User: The target is an antitoxin SocA-like Panacea domain-containing protein, possibly just one domain of it: MEIINILYKINSIILSNYILKNYGSMSHLKLQKLLFYCDAYHLAYFDEELIEDRFEAWVHGPVSRIVYGELKDKSILYSDLSYIDNGIDPCEEFSKLASTQKELLIDVLNELSAWTGLELETVVHKEYPWIEARRGYALGDKCSVNISKEITKLFYKKELNVRN

The starting nanobody is: QVKLQESGGGLVQPGESLTLSCAVSVRNVFLFSFGWYRQAPGKQREMVASISPLGITNYLDSVKGRFTVSRDNTKNTVKLQMNSLKPEDTAIYYCNAYRKFGLRNYDYWGQGTQVTVSS

Predicted structure:
Amino acid sequence: MEIINILYKINSIILSNYILKNYGSMSHLKLQKLLFYCDAYHLAYFDEELIEDRFEAWVHGPVSRIVYGELKDKSILYSDLSYIDNGIDPCEEFSKLASTQKELLIDVLNELSAWTGLELETVVHKEYPWIEARRGYALGDKCSVNISKEITKLFYKKELNVRN
Amino acid sequence: QVKLQESGGGLVQPGESLTLSCAVSVRNVFLFSFGWYRQAPGKQREMVASISPLGITNYLDSVKGRFTVSRDNTKNTVKLQMNSLKPEDTAIYYCNAYRKFGLRNYDYWGQGTQVTVSS
Repeated sequence: MEIINILYKINSIILSNYILKNYGSMSHLKLQKLLFYCDAYHLAYFDEELIEDRFEAWVHGPVSRIVYGELKDKSILYSDLSYIDNGIDPCEEFSKLASTQKELLIDVLNELSAWTGLELETVVHKEYPWIEARRGYALGDKCSVNISKEITKLFYKKELNVRN
Repeated sequence: QVKLQESGGGLVQPGESLTLSCAVSVRNVFLFSFGWYRQAPGKQREMVASISPLGITNYLDSVKGRFTVSRDNTKNTVKLQMNSLKPEDTAIYYCNAYRKFGLRNYDYWGQGTQVTVSS
């Protein structure tokens, strides 16, 4: 009997708190990019979204409205966010993910959390999913178009398979 | 830093088989592509086999059907099964690991292991 591999979705606010607790204080914009990349690599590797959030193609990178709404009264976009214990342990919720999900996300976060927000912004601006959502907009234009998860999945699958 | 250690090389007769193994010293290998390369004396290094994070494999035409690359992400190992070996397969075989994040490329090489096929 083949055991079905069951993948867990995680709430984006819980994942945000996990990132802040384990990777330290960071700007709201950097947190949003880390959330985007966690979901993007999860889509590419597992063919399933990690979080239900949609990301809009804002000037400085992908933004979840759910996360933005939760955090906007607590910080300015460029000011640092810190972990605040709210009675829910994000590490406990993260541990409910399958071991393959956890290992993928830890690898993504260990790498990308060490980058500056500007480095992450520079990279996302050169990648097709954000560029496609911005089609028809000038570089500085306000844009709330959702970045397609299907395009995101296909682009990062290609990135994972391009060597040669 | 990432270290790759090849093993399993040796001296064999034509038609015999060898299994090369590459142990990868990282937390996990999930986002690494791996390749086996070989270099015979006086020749350029050539890619023999590769395997992506998603399990997509590619092979040098002259080894297709004889060689099989595989990965075990739980053991952080990559293997090259080499069947029906020929004298022209004689070379130093290198394990390669590659990872890309955005514009950053991470490219790591092992020390190599000698494979010699003689009569």

Where does it sit?

Model: It lies against target helices bearing Y45, acidic D107 and E111, and hydrophobic L112, and reaches nearby W115 and the C-terminal stretch from L160 onward. Numbering runs sequentially along each chain, not by an antibody scheme. The structures are predictions, and every outcome comes from scoring their interfaces rather than from measurement.

User: What do N58E and R104I do to the binder?

Model: N58 in CDR2 has no steady target contact, while R104 in CDR3 rests on target W115 and forms a salt bridge with E119. The design is superior by the score and becomes the current lead. E58 pairs with target R163, and I104 keeps the W115 contact without the bridge. The new charge pair plausibly helps, though neither substitution is tested alone.

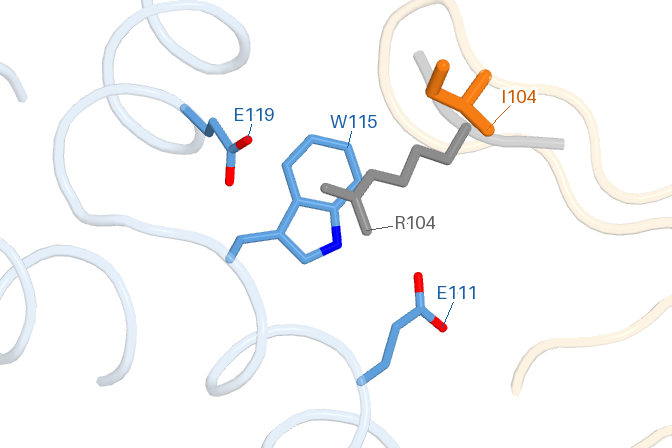
R104I is shown near target E111, W115 and E119, with the old side chain gray, the new one orange and target residues blue. Each close-up shows one of several predicted models, with close polar atoms joined by dashes; the discussion ignores those that don't recur across predictions.

User: What about adding L31Y and L103Y?

Model: L31 in CDR1 sits against target Y41, D107, V108 and E111; L103 in CDR3 grazes target K126. The calculation strongly disfavors the pair. Y31 adds a hydrogen bond to the target's V108 backbone and Y103 meets T122 and K126, but binder N28, S50 and R99 lose contacts. The larger rings may unsettle their surroundings.

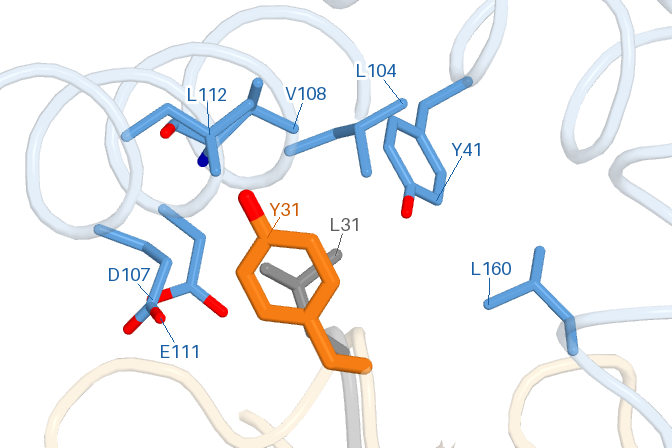
L31Y is shown among target Y41, D107, V108 and E111.

User: And L54I, Y98Q and F101Q?

Model: L54 in CDR2 touches target Y45, K157 and L160. In CDR3, Y98 lies along target V162, R163 and N164, and F101 nestles among target Y37, L112, W115, L120 and V123. This combination is predicted to be very damaging. The binder cannot be placed reliably, so its new contacts are unknown. Trading aromatic rings for polar amides probably sacrifices hydrophobic packing.

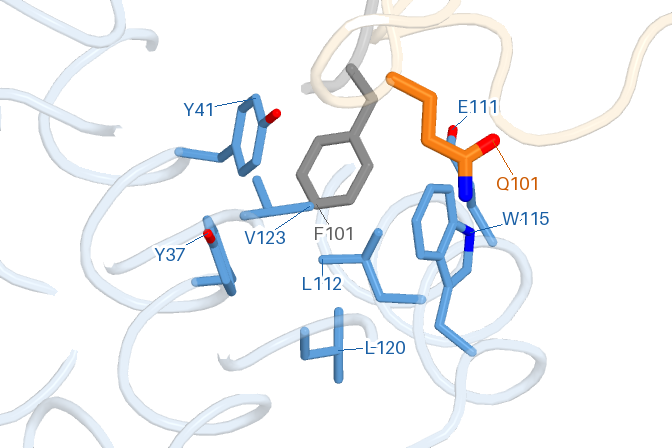
F101Q is laid onto the earlier pose, near target Y37, L112, W115, L120 and V123.

User: How does S33T fare alone?

Model: S33 in CDR1 hydrogen-bonds to the target backbone at L160 and V162. The score is essentially unchanged, and the current lead keeps serine. Threonine preserves those bonds, presumably through its own hydroxyl, and its added packing against target V162 and R163 brings no evident gain.

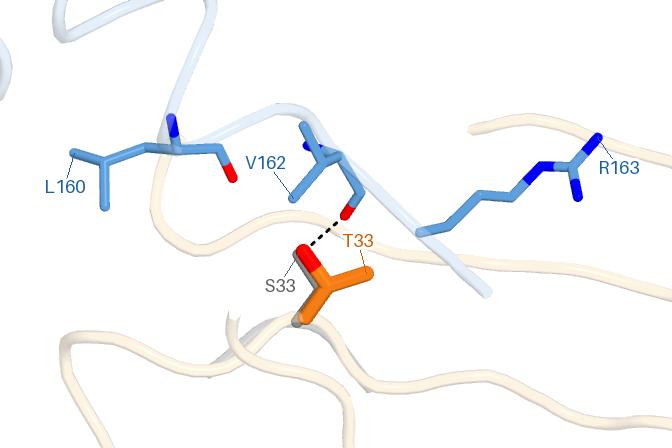
S33T is shown beside target L160, V162 and R163.

User: What happens with P53A?

Model: P53 in CDR2 touches target Y45 and L160, and its backbone hydrogen-bonds to Y45. The substitution is expected to help, and it joins E58 and I104 in the current lead. A53 keeps the Y45 bond and adds a backbone-to-backbone bond with L160. Unlike proline, alanine has an amide hydrogen to donate, which may explain the gain. Binder L54 also reaches target N161, and binder R99 pairs with target E159.

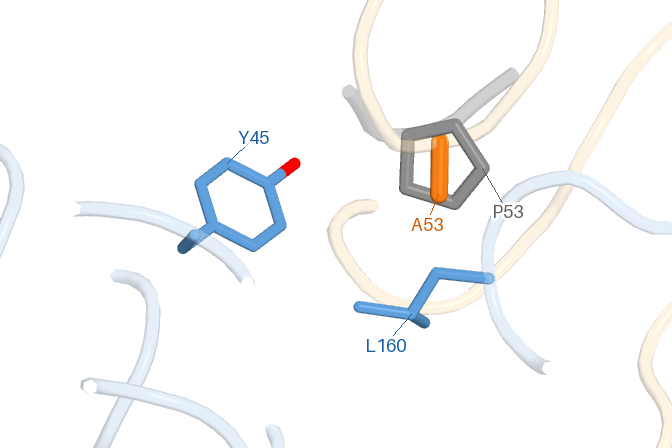
P53A is shown with target Y45 and L160.

User: What of S50D, L54M and Y106I?

Model: S50 in CDR2 skims target R163, L54 contacts target Y45, K157, L160 and N161, and Y106 in CDR3 brushes target W115. By the score, this design is far inferior to the current lead. D50 forms no salt bridge, M54 keeps the same partners, and I106 stays peripheral. The cost may lie elsewhere: binder N28 and R99 lose polar links to target E111, and framework Y37 loses its bond to target N164.

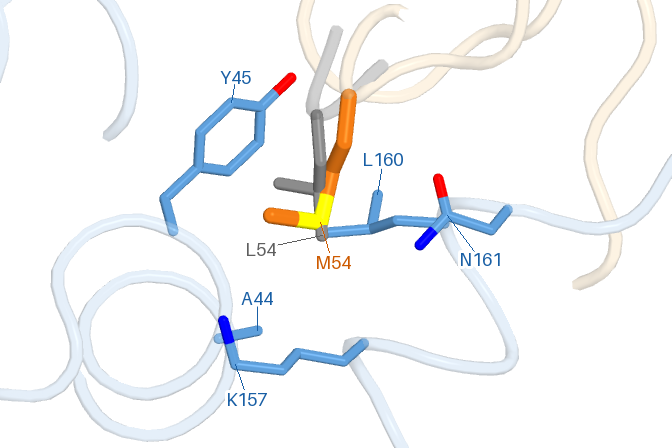
L54M is shown among target Y45, K157, L160 and N161.

User: Suppose the substitutions are V29A, I56N and Y98L.

Model: V29 in CDR1 bonds through its backbone to target D107, I56 in CDR2 leans on target N161, and Y98 lines the target's tail. Together they are expected to hurt. A29 and L98 retain their partners and N56 hydrogen-bonds to N161, which binder L54 no longer touches. Leucine may cover the tail less well than a flat ring, but its effect is not isolated.

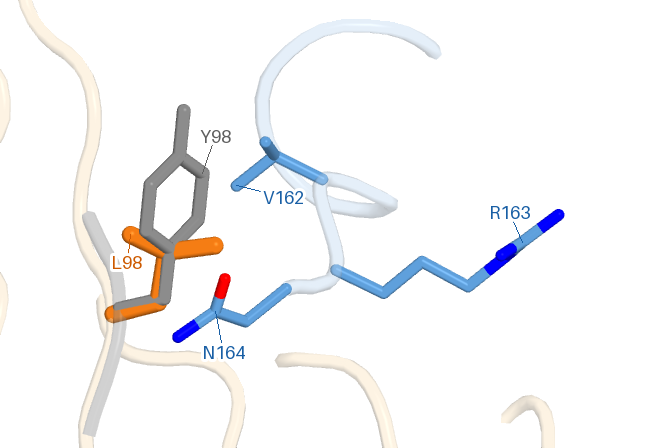
Y98L is shown alongside target V162, R163 and N164.

User: And I56T by itself?

Model: I56 rests against target N161. Threonine is predicted to be tolerated, with no real gain, so isoleucine stays. T56 replaces the packing with a hydrogen bond to N161, apparently an even trade.

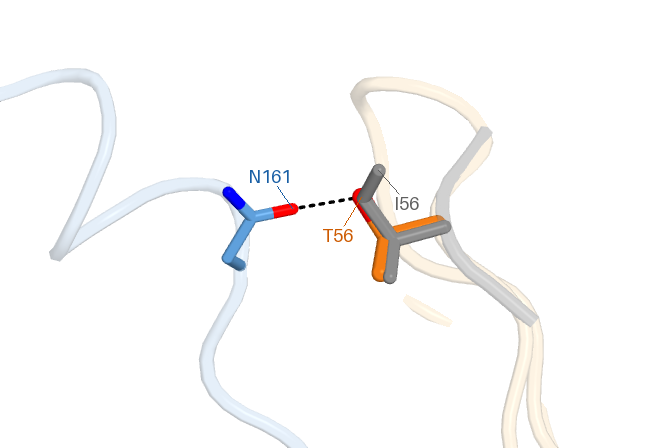
I56T is shown next to target N161.

User: How about F30H, S52H and G102R?

Model: F30 in CDR1 lies against target Y45, E103, L104 and D107, with backbone bonds to Y45 and D107. S52 in CDR2 hydrogen-bonds to target N161, and G102 in CDR3 lightly contacts target V123, E127 and E159. The design is heavily disfavored by the calculation. The binder shifts: H30 moves to target T100 and E103 without its backbone bonds, H52 bonds to target L160, and R102 reaches target Y41, E111, W115 and E127. Added bulk at binder positions 52 and 102 may force the move.

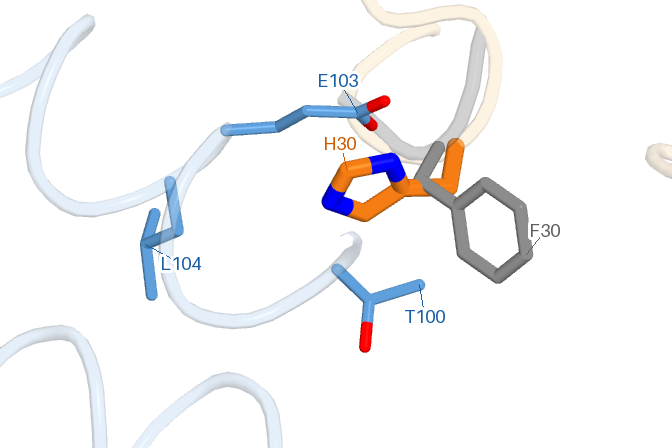
F30H is shown near target T100, E103 and L104, with the old binder laid onto the new pose.

User: What do F30T and G102M give?

Model: F30 spans target Y45 and the helix carrying D107, while G102 hardly engages the target. The result is inferior by the score. T30 keeps the backbone bonds and adds a hydrogen bond to D107, but stops packing against Y45. M102 meets target W115 and V123, while binder F101 loses target Y37, and binder S33 and R99 lose polar links. Methionine may crowd the neighboring ring.

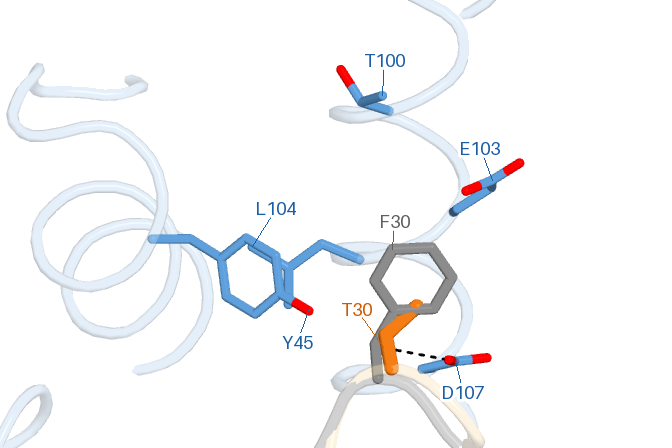
F30T is shown with target Y45, E103, L104 and D107.

User: What about S52G, Y106T and D107E?

Model: S52 bonds to target N161, Y106 grazes target W115, and the binder's own D107, in CDR3, hydrogen-bonds to target N164. These changes are expected to hurt badly. E107 keeps its bond, but G52 makes only faint contact, T106 has no steady partner, and binder R99 loses target E159. Removing the serine hydroxyl is one plausible cause.

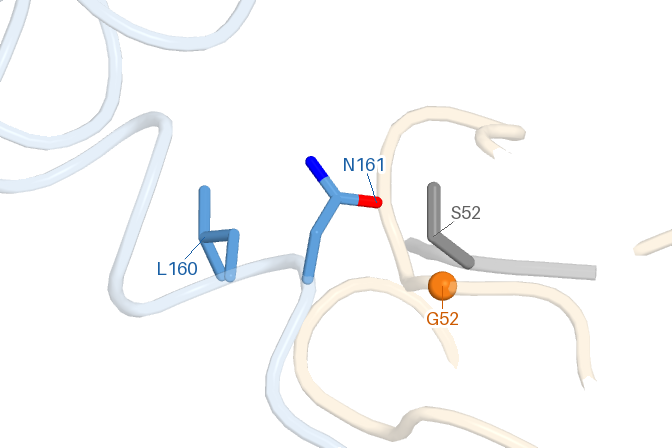
S52G is shown beside target L160 and N161.

User: And F30T paired with F101L?

Model: F30 holds target Y45 and D107, and F101 occupies the target's hydrophobic pocket around L112 and W115. The calculation puts this design far below the current lead. T30 merely touches Y45, without backbone bonds, and L101 contacts target Y41, E111 and L112, giving up Y37, W115, L120 and V123. Since the other F30T design falls less, leucine probably fills this pocket poorly.

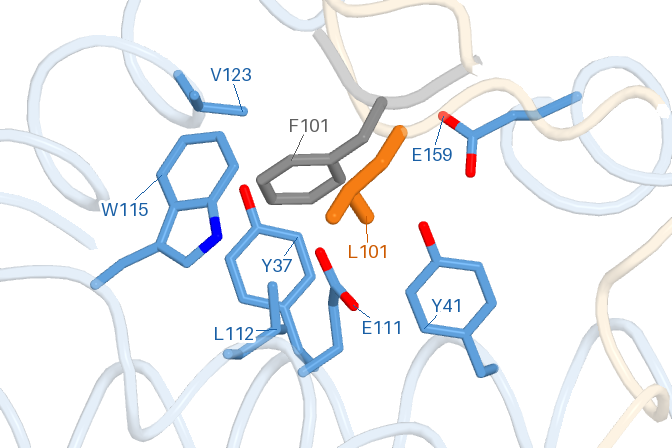
F101L is shown among target Y37, Y41, L112, W115 and V123.

User: How do V29Y, L31Q and L54E fare?

Model: V29 makes its backbone bond to target D107, L31 touches target Y41, V108 and E111, and L54 lies between target Y45 and the L160 region. They are predicted to be severely damaging. No dependable binding arrangement emerges, so contacts cannot explain the result, although polar replacements for both leucines would plausibly suit those largely nonpolar patches poorly.

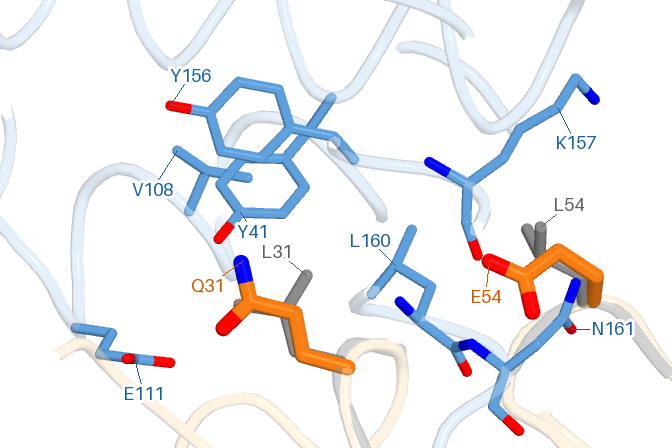
L31Q and L54E are laid onto the earlier pose, near target Y41, V108, K157 and L160.

User: What happens with N28G, F30H and L103D?

Model: N28 in CDR1 touches target D107 and hydrogen-bonds to E111, F30 sits against target Y45, E103, L104 and D107, and L103 rests on target K126. The calculation favors this design, which becomes the current lead. G28 makes little contact, H30 keeps phenylalanine's packing and backbone bonds while adding a hydrogen bond to target D107, and D103 forms a salt bridge with K126. A polar ring beside an acid and a carboxylate beside lysine both seem suitable, though credit cannot be divided. The earlier F30H result therefore probably reflects its accompanying substitutions.

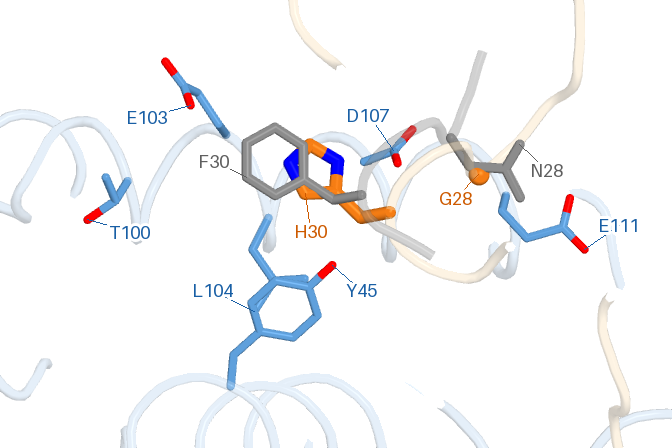
F30H and N28G are shown with target Y45, E103, L104, D107 and E111.

User: What does S33R do from there?

Model: S33 still bonds to the target backbone at L160 and V162. Arginine is predicted to be damaging. R33 loses those bonds and lies against target R163, so the missing hydroxyl and repulsion between like charges are both likely costs.

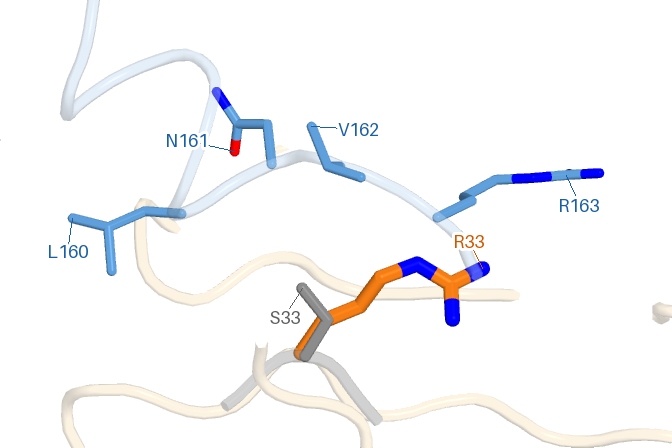
S33R is shown near target L160, N161, V162 and R163.

User: And A53V with Y106M?

Model: A53 touches target L160 and makes backbone bonds to Y45 and L160; Y106 only skims target E111 and W115. This pair is markedly inferior by the score. V53 presses against Y45 but loses the bond to it, M106 settles on W115, and binder S33 loses its L160 bond. Branched valine may fit awkwardly, yet every design replacing Y106 also falls sharply, so the cause stays open.

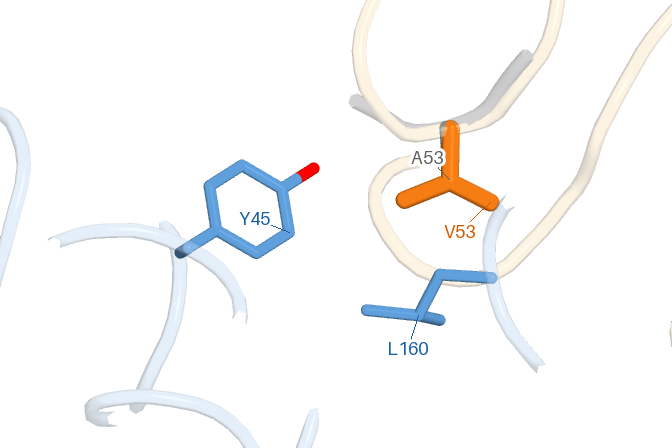
A53V is shown beside target Y45 and L160.

User: Which design is best overall?

Model: The one carrying N28G, F30H, P53A, N58E, L103D and R104I. It is far superior to the start by the score, and its interface is predicted with confidence: QVKLQESGGGLVQPGESLTLSCAVSVRGVHLFSFGWYRQAPGKQREMVASISALGITEYLDSVKGRFTVSRDNTKNTVKLQMNSLKPEDTAIYYCNAYRKFGDINYDYWGQGTQVTVSS

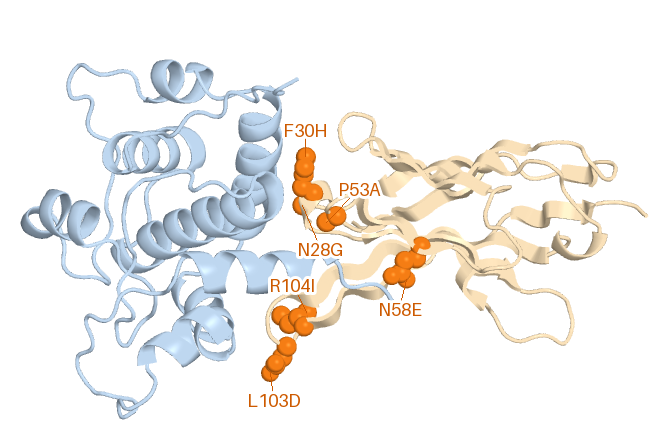
The whole final complex is shown with the target pale blue, the binder pale orange and side chains differing from the start as orange spheres.

User: What does this target want from a binder?

Model: Along the helices, the predictions favor a hydrophobic center with complementary charges around it. Binder F101 supplies an aromatic ring for the pocket by target L112 and W115, while binder L31, L54 and I104 cover target Y41, Y45 and W115, respectively. Binder position 30 suits a ring that preserves the backbone bonds to target Y45 and D107. Binder R27 and R99 pair with target E111, and the binder's acids E58 and D103 meet target R163 and K126.

Along the target's tail, they favor small residues that hydrogen-bond: hydroxyls at binder positions 33 and 52, and alanine's free backbone amide at 53, with binder Y98 lying alongside.

They disfavor arginine at binder position 33, next to target R163. Designs with polar replacements for binder L31, L54 or F101, bulk at G102, or a replacement for Y106 also fare poorly, though those warnings come from combined substitutions. Extra contacts appear worthwhile mainly when the existing backbone bonds and pocket packing survive.